# Antibody substitutions against a four-helix bundle protein

The target is a four-helix bundle protein from unclassified candidate division NC10.

Target: MAFRFERLEIWNLAVDFASHVYEVTEDFPRSEVFGLRSDIRRAGNSVPLNIGEGAGRGSKKDFARFLDIAMGSLYEVVTGMAIALKRRYVTTADYRAIYDEAEILAKKLTRFQATLTPSPKGEA

Starting antibody Fv: VH: QVQLVQSGAEVKKPGASVKVSCKASGYILDDYYMNWVRQAPGQGLEWMGLIIIDKGKTNYAQKLQGRVTMTTDTSTSTAYMELRSLRSDDTAVYYCARGRRFFGFDYWGQGTLVTVSS VL: DIQMTQSPSSLSASVGDRVTITCKASQNAESNVGWYQQKPGKAPKRLIYSTSTLASGVPSRFSGSGSGTEFTLTISNLQPEDFATYYCQQYRGSHYTFGQGTKLEIK

The two are predicted to dock like this:
């Protein structure tokens, strides 16, 4: 039997995204192992970790808050990869691949988060 | 509008070489990998390799290592695939296909039939 | 290299049917699996990428699922234009492979 969050599309896509971040950052210079490479990988890992943690919370409001944190980490990856592109640590194609994957995941996170906070027919 | 337009059909003898061109338009060539895929008559798709255009780095299918060369000319936005030491079982339609890591191949050329006859 | 074993090799179905095509990867492909449709004399067309993401312009009756080593393409409410050959593809890492294909024929 698997944890409930393992059935979530966003969790599975986020785990894969984190793995892809490791793949595209593997050839960074040794000087960046504890610098930019570490920073980008930490942000990448934070995306699925926050989804998993949010799923363990007792309320949909808390879950939604952790999805906000996951979204922020996704933006950190994109920003770190833009720096890596400027430094020529990654190919243009790999940068665009991570950027486009992050955009898709961001849209799916937003759609899933909306299911946690239904739109009531009033403020009451 | 993305287009991949390939060179015309070729007939070759065993032992010869063939070079297929793929002219790209409607996008920045460096933003993507270029892949080459072939399909023998009545058979499935076989990935041949890719080129990372930004760095000129290639990854070739192990079966074809030593016989294939993939290159680009960015001034003409054209990718090339050369297959050497042709055999009759190299008869196939050869496709170029645009891709990136993680997204598969979103646009394909029209295909180039290469016939190798003894 | 990751090998993709596709089943069935062919299948017959009627308009309106629901069909499922399966691919097994010899190693964990993560989510790096796509599905392509090919009609005779034409280049393949991407339907699905990243296991379950529908490509632009592809009807919603196509869906993909799976993870790790097992992947499926499902076509609901088959239409006449859906009778074609379908290929799965893994594109994890530096070396890519296709399944051997599934020919979907009208019954």
């Amino acid at each position: 039997m698997a944890f409930r969050f393992e059935r979530l599309e966003i969790w599975n896509l986020a785990v894969d995204f984190a793995s892809h971040v490791y793949e595209v950052t593997e050839d960074f210079p040794r000087s960046e192992v504890f610098g930019l490479r570490s920073d980008i990988r930490r942000a990448g890992n934070s995306v699925p970790l926050n989804i998993g943690e949010g799923a363990g919370r007792g309320s949909k409001k808390d879950f939604a808050r952790f999805l906000d944190i996951a979204m922020g980490s996704l933006y950190e990856v994109v920003t770190g990869m833009a720096i890596a592109l400027k430094r020529r640590y990654v190919t243009t194609a790999d940068y665009r691949a991570i950027y486009d994957e992050a955009e898709i995941l961001a849209k799916k996170l937003t759609r899933f988060q909306a299911t946690l906070t239904p739109s009531p027919k009033g403020e009451a | 509008q993305v287009q991949l337009v390939q060179s015309g059909a070729e007939v070759k003898k065993p032992g010869a070489s063939v070079k297929v061109s793929c002219k790209a338009s409607g996008y920045i060539l460096d933003d993507y990998y270029m892949n080459w895929v072939r399909q023998a008559p009545g058979q499935g798709l076989e990935w041949m390799g890719l080129i990372i255009i930004d760095k000129g780095k290639t990854n070739y299918a192990q079966k074809l290592q030593g016989r294939v060369t993939m290159t680009t000319d960015t001034s003409t936005s054209t990718a090339y695939m050369e297959l050497r030491s042709l055999r009759s079982d190299d008869t196939a339609v050869y496709y170029c296909a645009r891709g990136r890591r993680f997204f598969g191949f979103d646009y394909w050329g029209q295909g180039t039939l290469v016939t190798v006859s003894s | 290299d990751i090998q993709m074993t596709q089943s069935p090799s062919s299948l017959s179905a009627s308009v309106g049917d629901r069909v499922t095509i399966t691919c097994k990867a010899s190693q964990n492909a993560e989510s790096n699996v796509g599905w392509y449709q090919q009609k005779p004399g034409k280049a393949p067309k991407r339907l699905i990428y990243s296991t379950s993401t529908l490509a632009s312009g592809v009807p919603s009756r196509f869906s993909g699922s799976g993870s790790g080593t097992e992947f499926t393409l499902t076509i609901s409410n088959l239409q006449p234009e859906d009778f074609a050959t379908y290929y799965c593809q893994q594109y994890r890492g530096s070396h890519y492979t296709f399944g051997q294909g599934t020919k979907l024929e009208i019954k």

All structures and binding effects described here are computed, not measured.

## H:Asp30→Ile + L:Arg92→Tyr

Q: What do these heavy-chain (H:) and light-chain (L:) substitutions do? Each chain is numbered sequentially, and target residues have no prefix.

A: The mutant is predicted to bind more tightly and becomes the parent sequence. H:Ile30 rests against Thr92, which the aspartate only grazes, while L:Tyr92 meets Glu23, where the arginine has no lasting contact. Either addition could explain the gain.

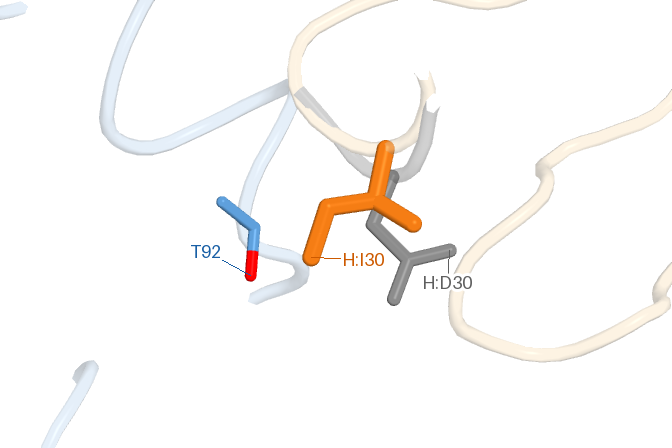
H:Asp30→Ile beside Thr92, with the old side chain gray, the new one orange and the target blue. These views use one predicted model apiece and draw its polar contacts as dashes; only those that persist from model to model count as bonds in the text.

## L:Ser31→Leu + L:Asn32→Asp

Q: What happens when two neighbors in CDR-L1 change?

A: Predicted binding is much weaker, so the parent sequence stays. The original pair lightly touches Asp16, His20 and Glu23. The mutant cannot be placed reliably, but extra bulk and negative charge may suit this acidic patch poorly.

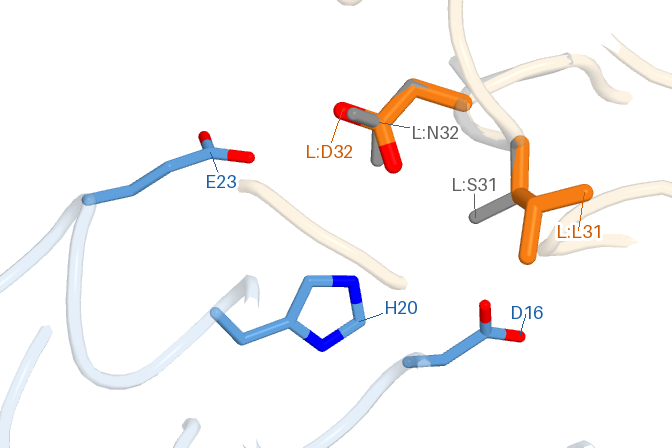
L:Ser31→Leu + L:Asn32→Asp, overlaid on the earlier pose, near Asp16, His20 and Glu23.

## H:Phe102→Leu

Q: How does leucine compare with this aromatic ring in CDR-H3?

A: This mutant is predicted to bind much more weakly and is dropped. H:Phe102 lies against His20, Glu23, Val24 and Ala97, spanning two helices. Leucine yields no dependable pose, perhaps because it cannot cover the same surface.

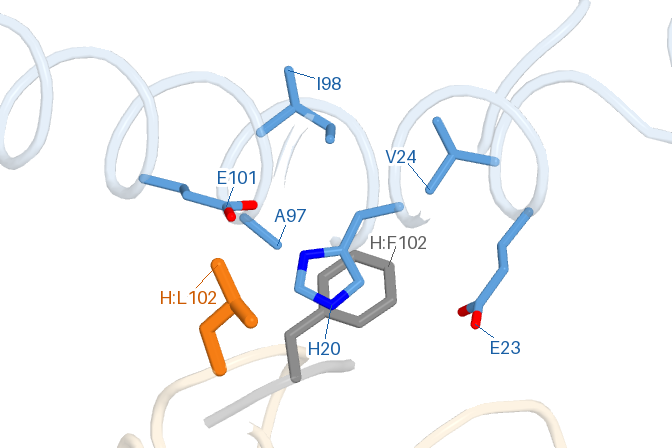
H:Phe102→Leu among His20, Glu23, Val24 and Ala97.

## H:Lys55→Tyr

Q: What does tyrosine do at this CDR-H2 position?

A: Predicted binding is about the same, and lysine stays. Tyrosine keeps the contact with Thr91, adds one with Val90 and hydrogen-bonds to the Val90 backbone. Loss of the salt bridge between H:Arg101 and Glu23 may offset these gains.

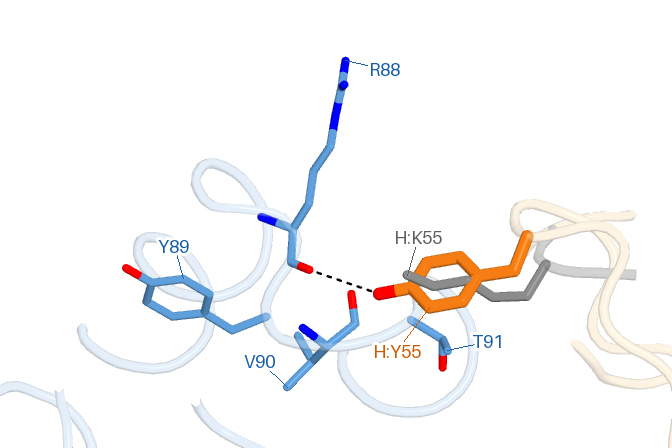
H:Lys55→Tyr beside Val90 and Thr91.

## H:Asp54→Tyr + H:Arg101→Lys

Q: What follows from replacing these two charged residues?

A: The antibody is predicted to bind far more weakly, and neither substitution is kept. In the parent sequence, H:Asp54 hydrogen-bonds to Thr92, and H:Arg101 forms salt bridges with Glu23 and Asp94. Lysine may span those acids less well than arginine's broad guanidinium group, but the mutant has no reliable pose, and either change could be responsible.

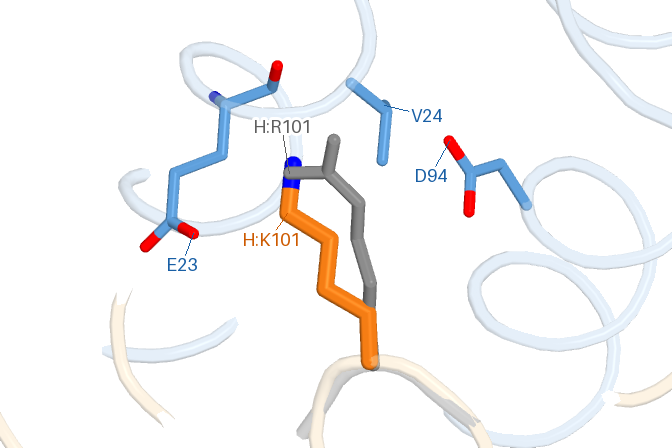
H:Arg101→Lys, overlaid on the earlier pose, near Glu23, Val24 and Asp94.

## H:Phe102→Glu + L:Tyr92→His

Q: How do more polar side chains fare at these aromatic positions?

A: Much weaker binding is predicted, and both are discarded. Both original rings touch Glu23, and H:Phe102 also covers His20, Val24 and Ala97. The new pose is uncertain, though glutamate would plausibly clash in charge with Glu23 and sacrifice nonpolar packing. Histidine's share is unknown.

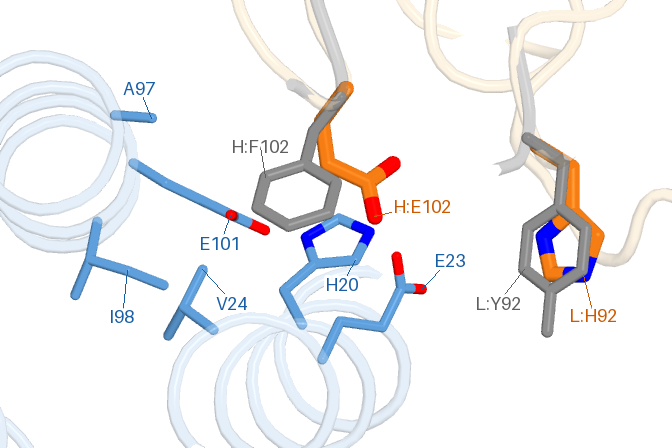
H:Phe102→Glu + L:Tyr92→His, overlaid on the earlier pose, near His20, Glu23, Val24 and Ala97.

## H:Tyr33→Leu + L:Tyr49→Arg

Q: What is the effect of replacing a tyrosine in each chain?

A: The mutant is predicted to bind much more weakly, so both tyrosines stay. H:Tyr33 sits against Ala93 and hydrogen-bonds to Asp94, whereas leucine lacks the hydroxyl and only brushes Ala93. The light-chain position grazes Ile104 with either residue, making the heavy-chain change the likelier cause.

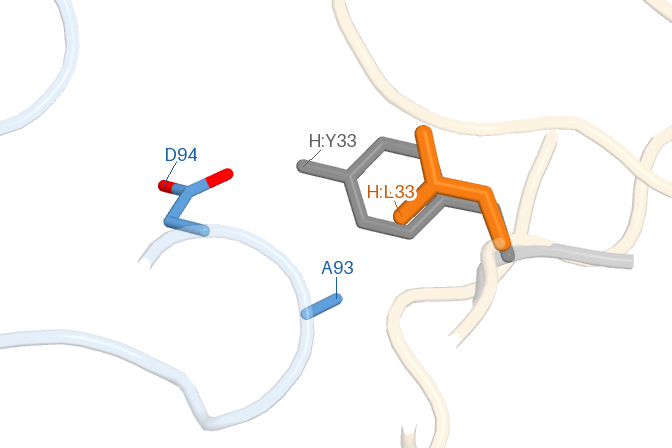
H:Tyr33→Leu beside Ala93 and Asp94.

## H:Asp31→Glu

Q: What does lengthening this acidic side chain do?

A: The mutant is predicted to bind more tightly and becomes the parent sequence. Aspartate already lies against Arg96, and glutamate adds a salt bridge to it, probably through its longer reach. The gain comes despite H:Arg101 losing its bridge to Glu23.

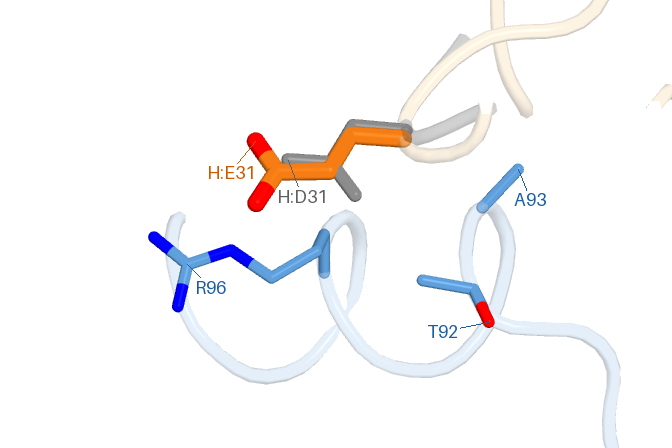
H:Asp31→Glu near Thr92, Ala93 and Arg96.

## H:Arg100→Leu + H:Phe103→Leu

Q: How do two leucines fare in CDR-H3?

A: Binding is predicted to weaken, and the pair is set aside. H:Leu100 touches Ala93, Arg96 and Ala97, removing a positive charge near Arg96 but also the salt bridge to Asp100. H:Leu103 meets Asp100 instead of Ala97 and Glu101. Elsewhere, H:Ile30 loses contact with Thr92, so the cost may have several sources.

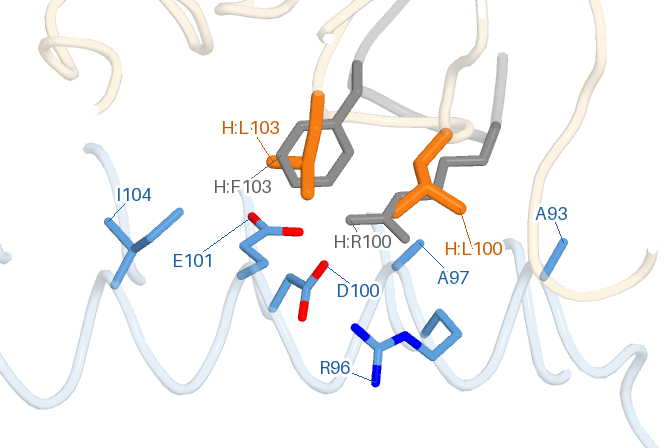
H:Arg100→Leu + H:Phe103→Leu near Arg96, Ala97, Asp100 and Glu101.

## H:Phe103→Leu + L:Tyr92→Arg

Q: What if H:Leu103 comes with the original light-chain arginine?

A: This combination is predicted to bind more tightly and is the new parent sequence. Leucine trades the ring's contacts with Ala97 and Glu101 for Asp100 and Ile104, while L:Arg92 gives up the Glu23 contact. H:Ile30 gains a backbone hydrogen bond with Ala93 and H:Arg101 regains its Glu23 bridge, although H:Glu31 loses its bridge to Arg96. The interface may settle better overall, but neither substitution can be credited alone.

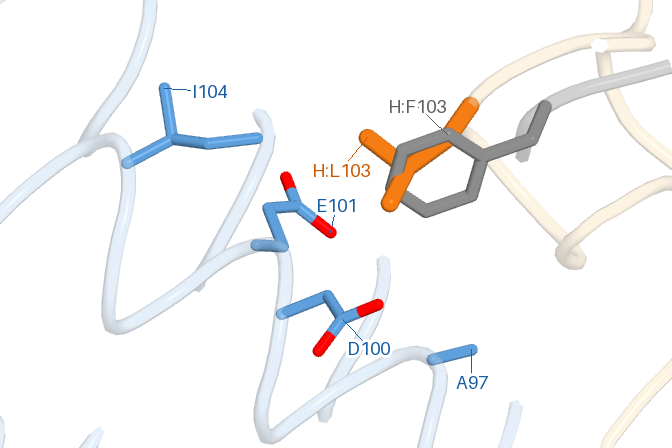
H:Phe103→Leu among Ala97, Asp100, Glu101 and Ile104.

## H:Arg100→Leu + L:Thr53→Leu

Q: What happens when H:Leu100 is paired with a leucine in CDR-L2?

A: Predicted binding hardly changes, and the parent sequence stands. H:Leu100 again exchanges the Asp100 salt bridge for wider packing. L:Leu53 touches Leu13 in place of threonine's hydrogen bond to Lys108. Nonpolar gains may roughly balance polar losses.

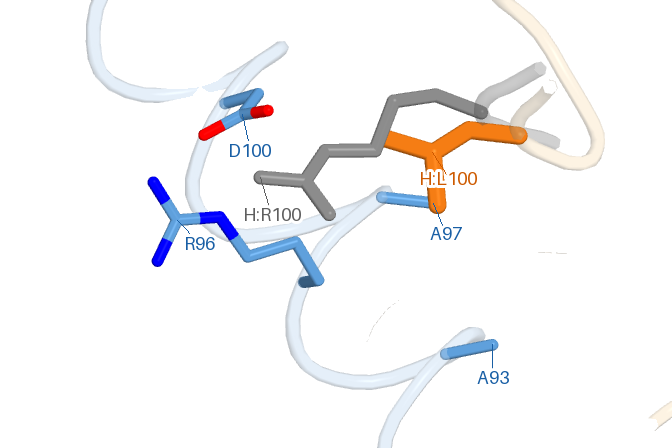
H:Arg100→Leu near Ala93, Arg96, Ala97 and Asp100.

## H:Tyr32→His + L:Ser31→Asp

Q: What comes of changing the first CDR of each chain?

A: The mutant is predicted to bind far more weakly and is dropped. L:Ser31 hydrogen-bonds to Asp16, whereas aspartate bonds to His20 and puts a negative charge near Asp16. Repulsion is a plausible cause, since the heavy-chain position only skims Ala93 before and after.

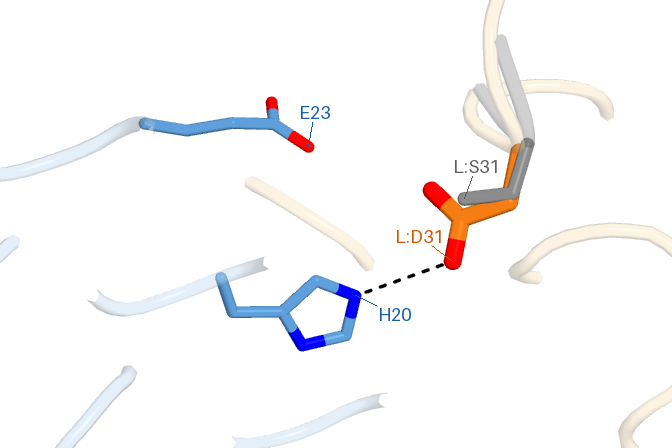
L:Ser31→Asp near His20 and Glu23, with the earlier binder overlaid on the new pose.

## L:Asn32→Leu

Q: How does a nonpolar side chain compare with this amide?

A: Predicted binding is much weaker, so asparagine stays. Leucine touches His20 but cannot reproduce asparagine's hydrogen bond to it, and H:Leu103 loses its contacts with Asp100 and Ile104. His20 appears to favor a polar partner here.

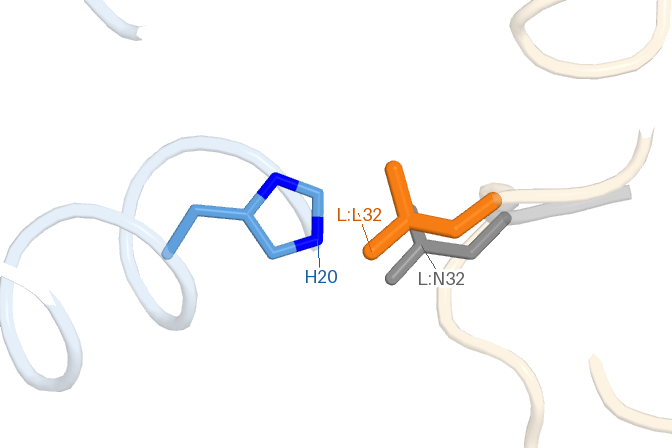
L:Asn32→Leu beside His20.

## H:Arg100→Leu + L:Asn32→Leu

Q: What do these two leucines do together?

A: The mutant is predicted to bind more weakly than the parent sequence and is not kept. The His20 hydrogen bond and Asp100 salt bridge both disappear. The drop is smaller than with L:Leu32 alone, possibly because H:Leu100 adds packing on Ala93 and Ala97 while H:Glu31 recovers its bridge to Arg96.

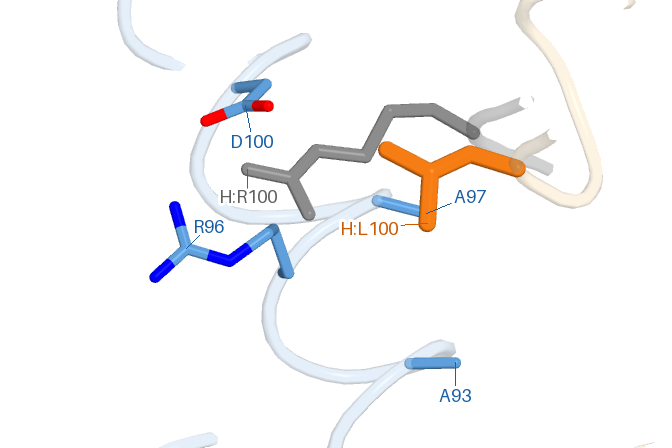
H:Arg100→Leu beside Ala93, Arg96, Ala97 and Asp100.

## H:Asp30→Ile + H:Asp31→Glu + H:Phe103→Leu

The best design carries these three substitutions. It is predicted to bind much more tightly than the starting antibody, with a confidently modelled interface.

Final sequence: VH: QVQLVQSGAEVKKPGASVKVSCKASGYILIEYYMNWVRQAPGQGLEWMGLIIIDKGKTNYAQKLQGRVTMTTDTSTSTAYMELRSLRSDDTAVYYCARGRRFLGFDYWGQGTLVTVSS VL: DIQMTQSPSSLSASVGDRVTITCKASQNAESNVGWYQQKPGKAPKRLIYSTSTLASGVPSRFSGSGSGTEFTLTISNLQPEDFATYYCQQYRGSHYTFGQGTKLEIK

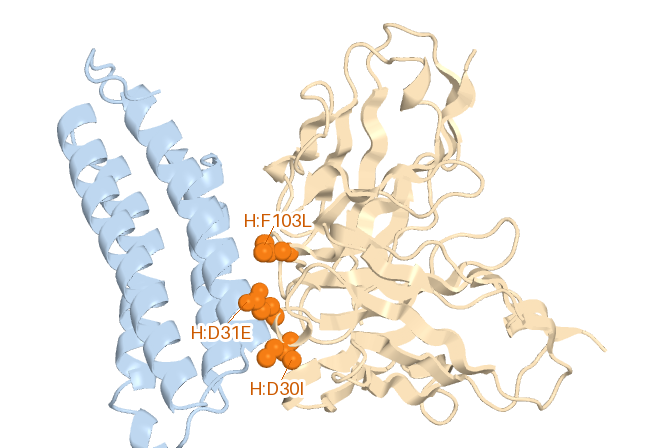
The final complex, with the target pale blue, the antibody pale orange and the changed side chains as orange spheres.

## What this target wants

The predictions favor an aromatic ring at H:102, against His20, Glu23 and Val24, surrounded by partners for the target's polar groups. H:Arg101 bridges Glu23 and Asp94, H:Tyr33 bonds to Asp94, and H:Asp54 bonds to Thr92, although each of these three is tested only alongside another substitution. Near Asp16 and His20, the preferred residues are small, neutral and polar: L:Ser31 and L:Asn32.

Along the helix from Thr92 to Ile104, the predictions favor glutamate over aspartate at H:31, beside Arg96. Nonpolar H:Ile30 and H:Leu103 also fit, though their support comes from paired changes. H:55 accepts lysine or tyrosine, and H:100 tolerates leucine in some combinations.

The changes to avoid are removing the H:Phe102 ring, adding acids at L:31 or L:32 beside the acidic patch, and replacing the hydrogen-bonding side chains at L:32 or H:33 with leucine.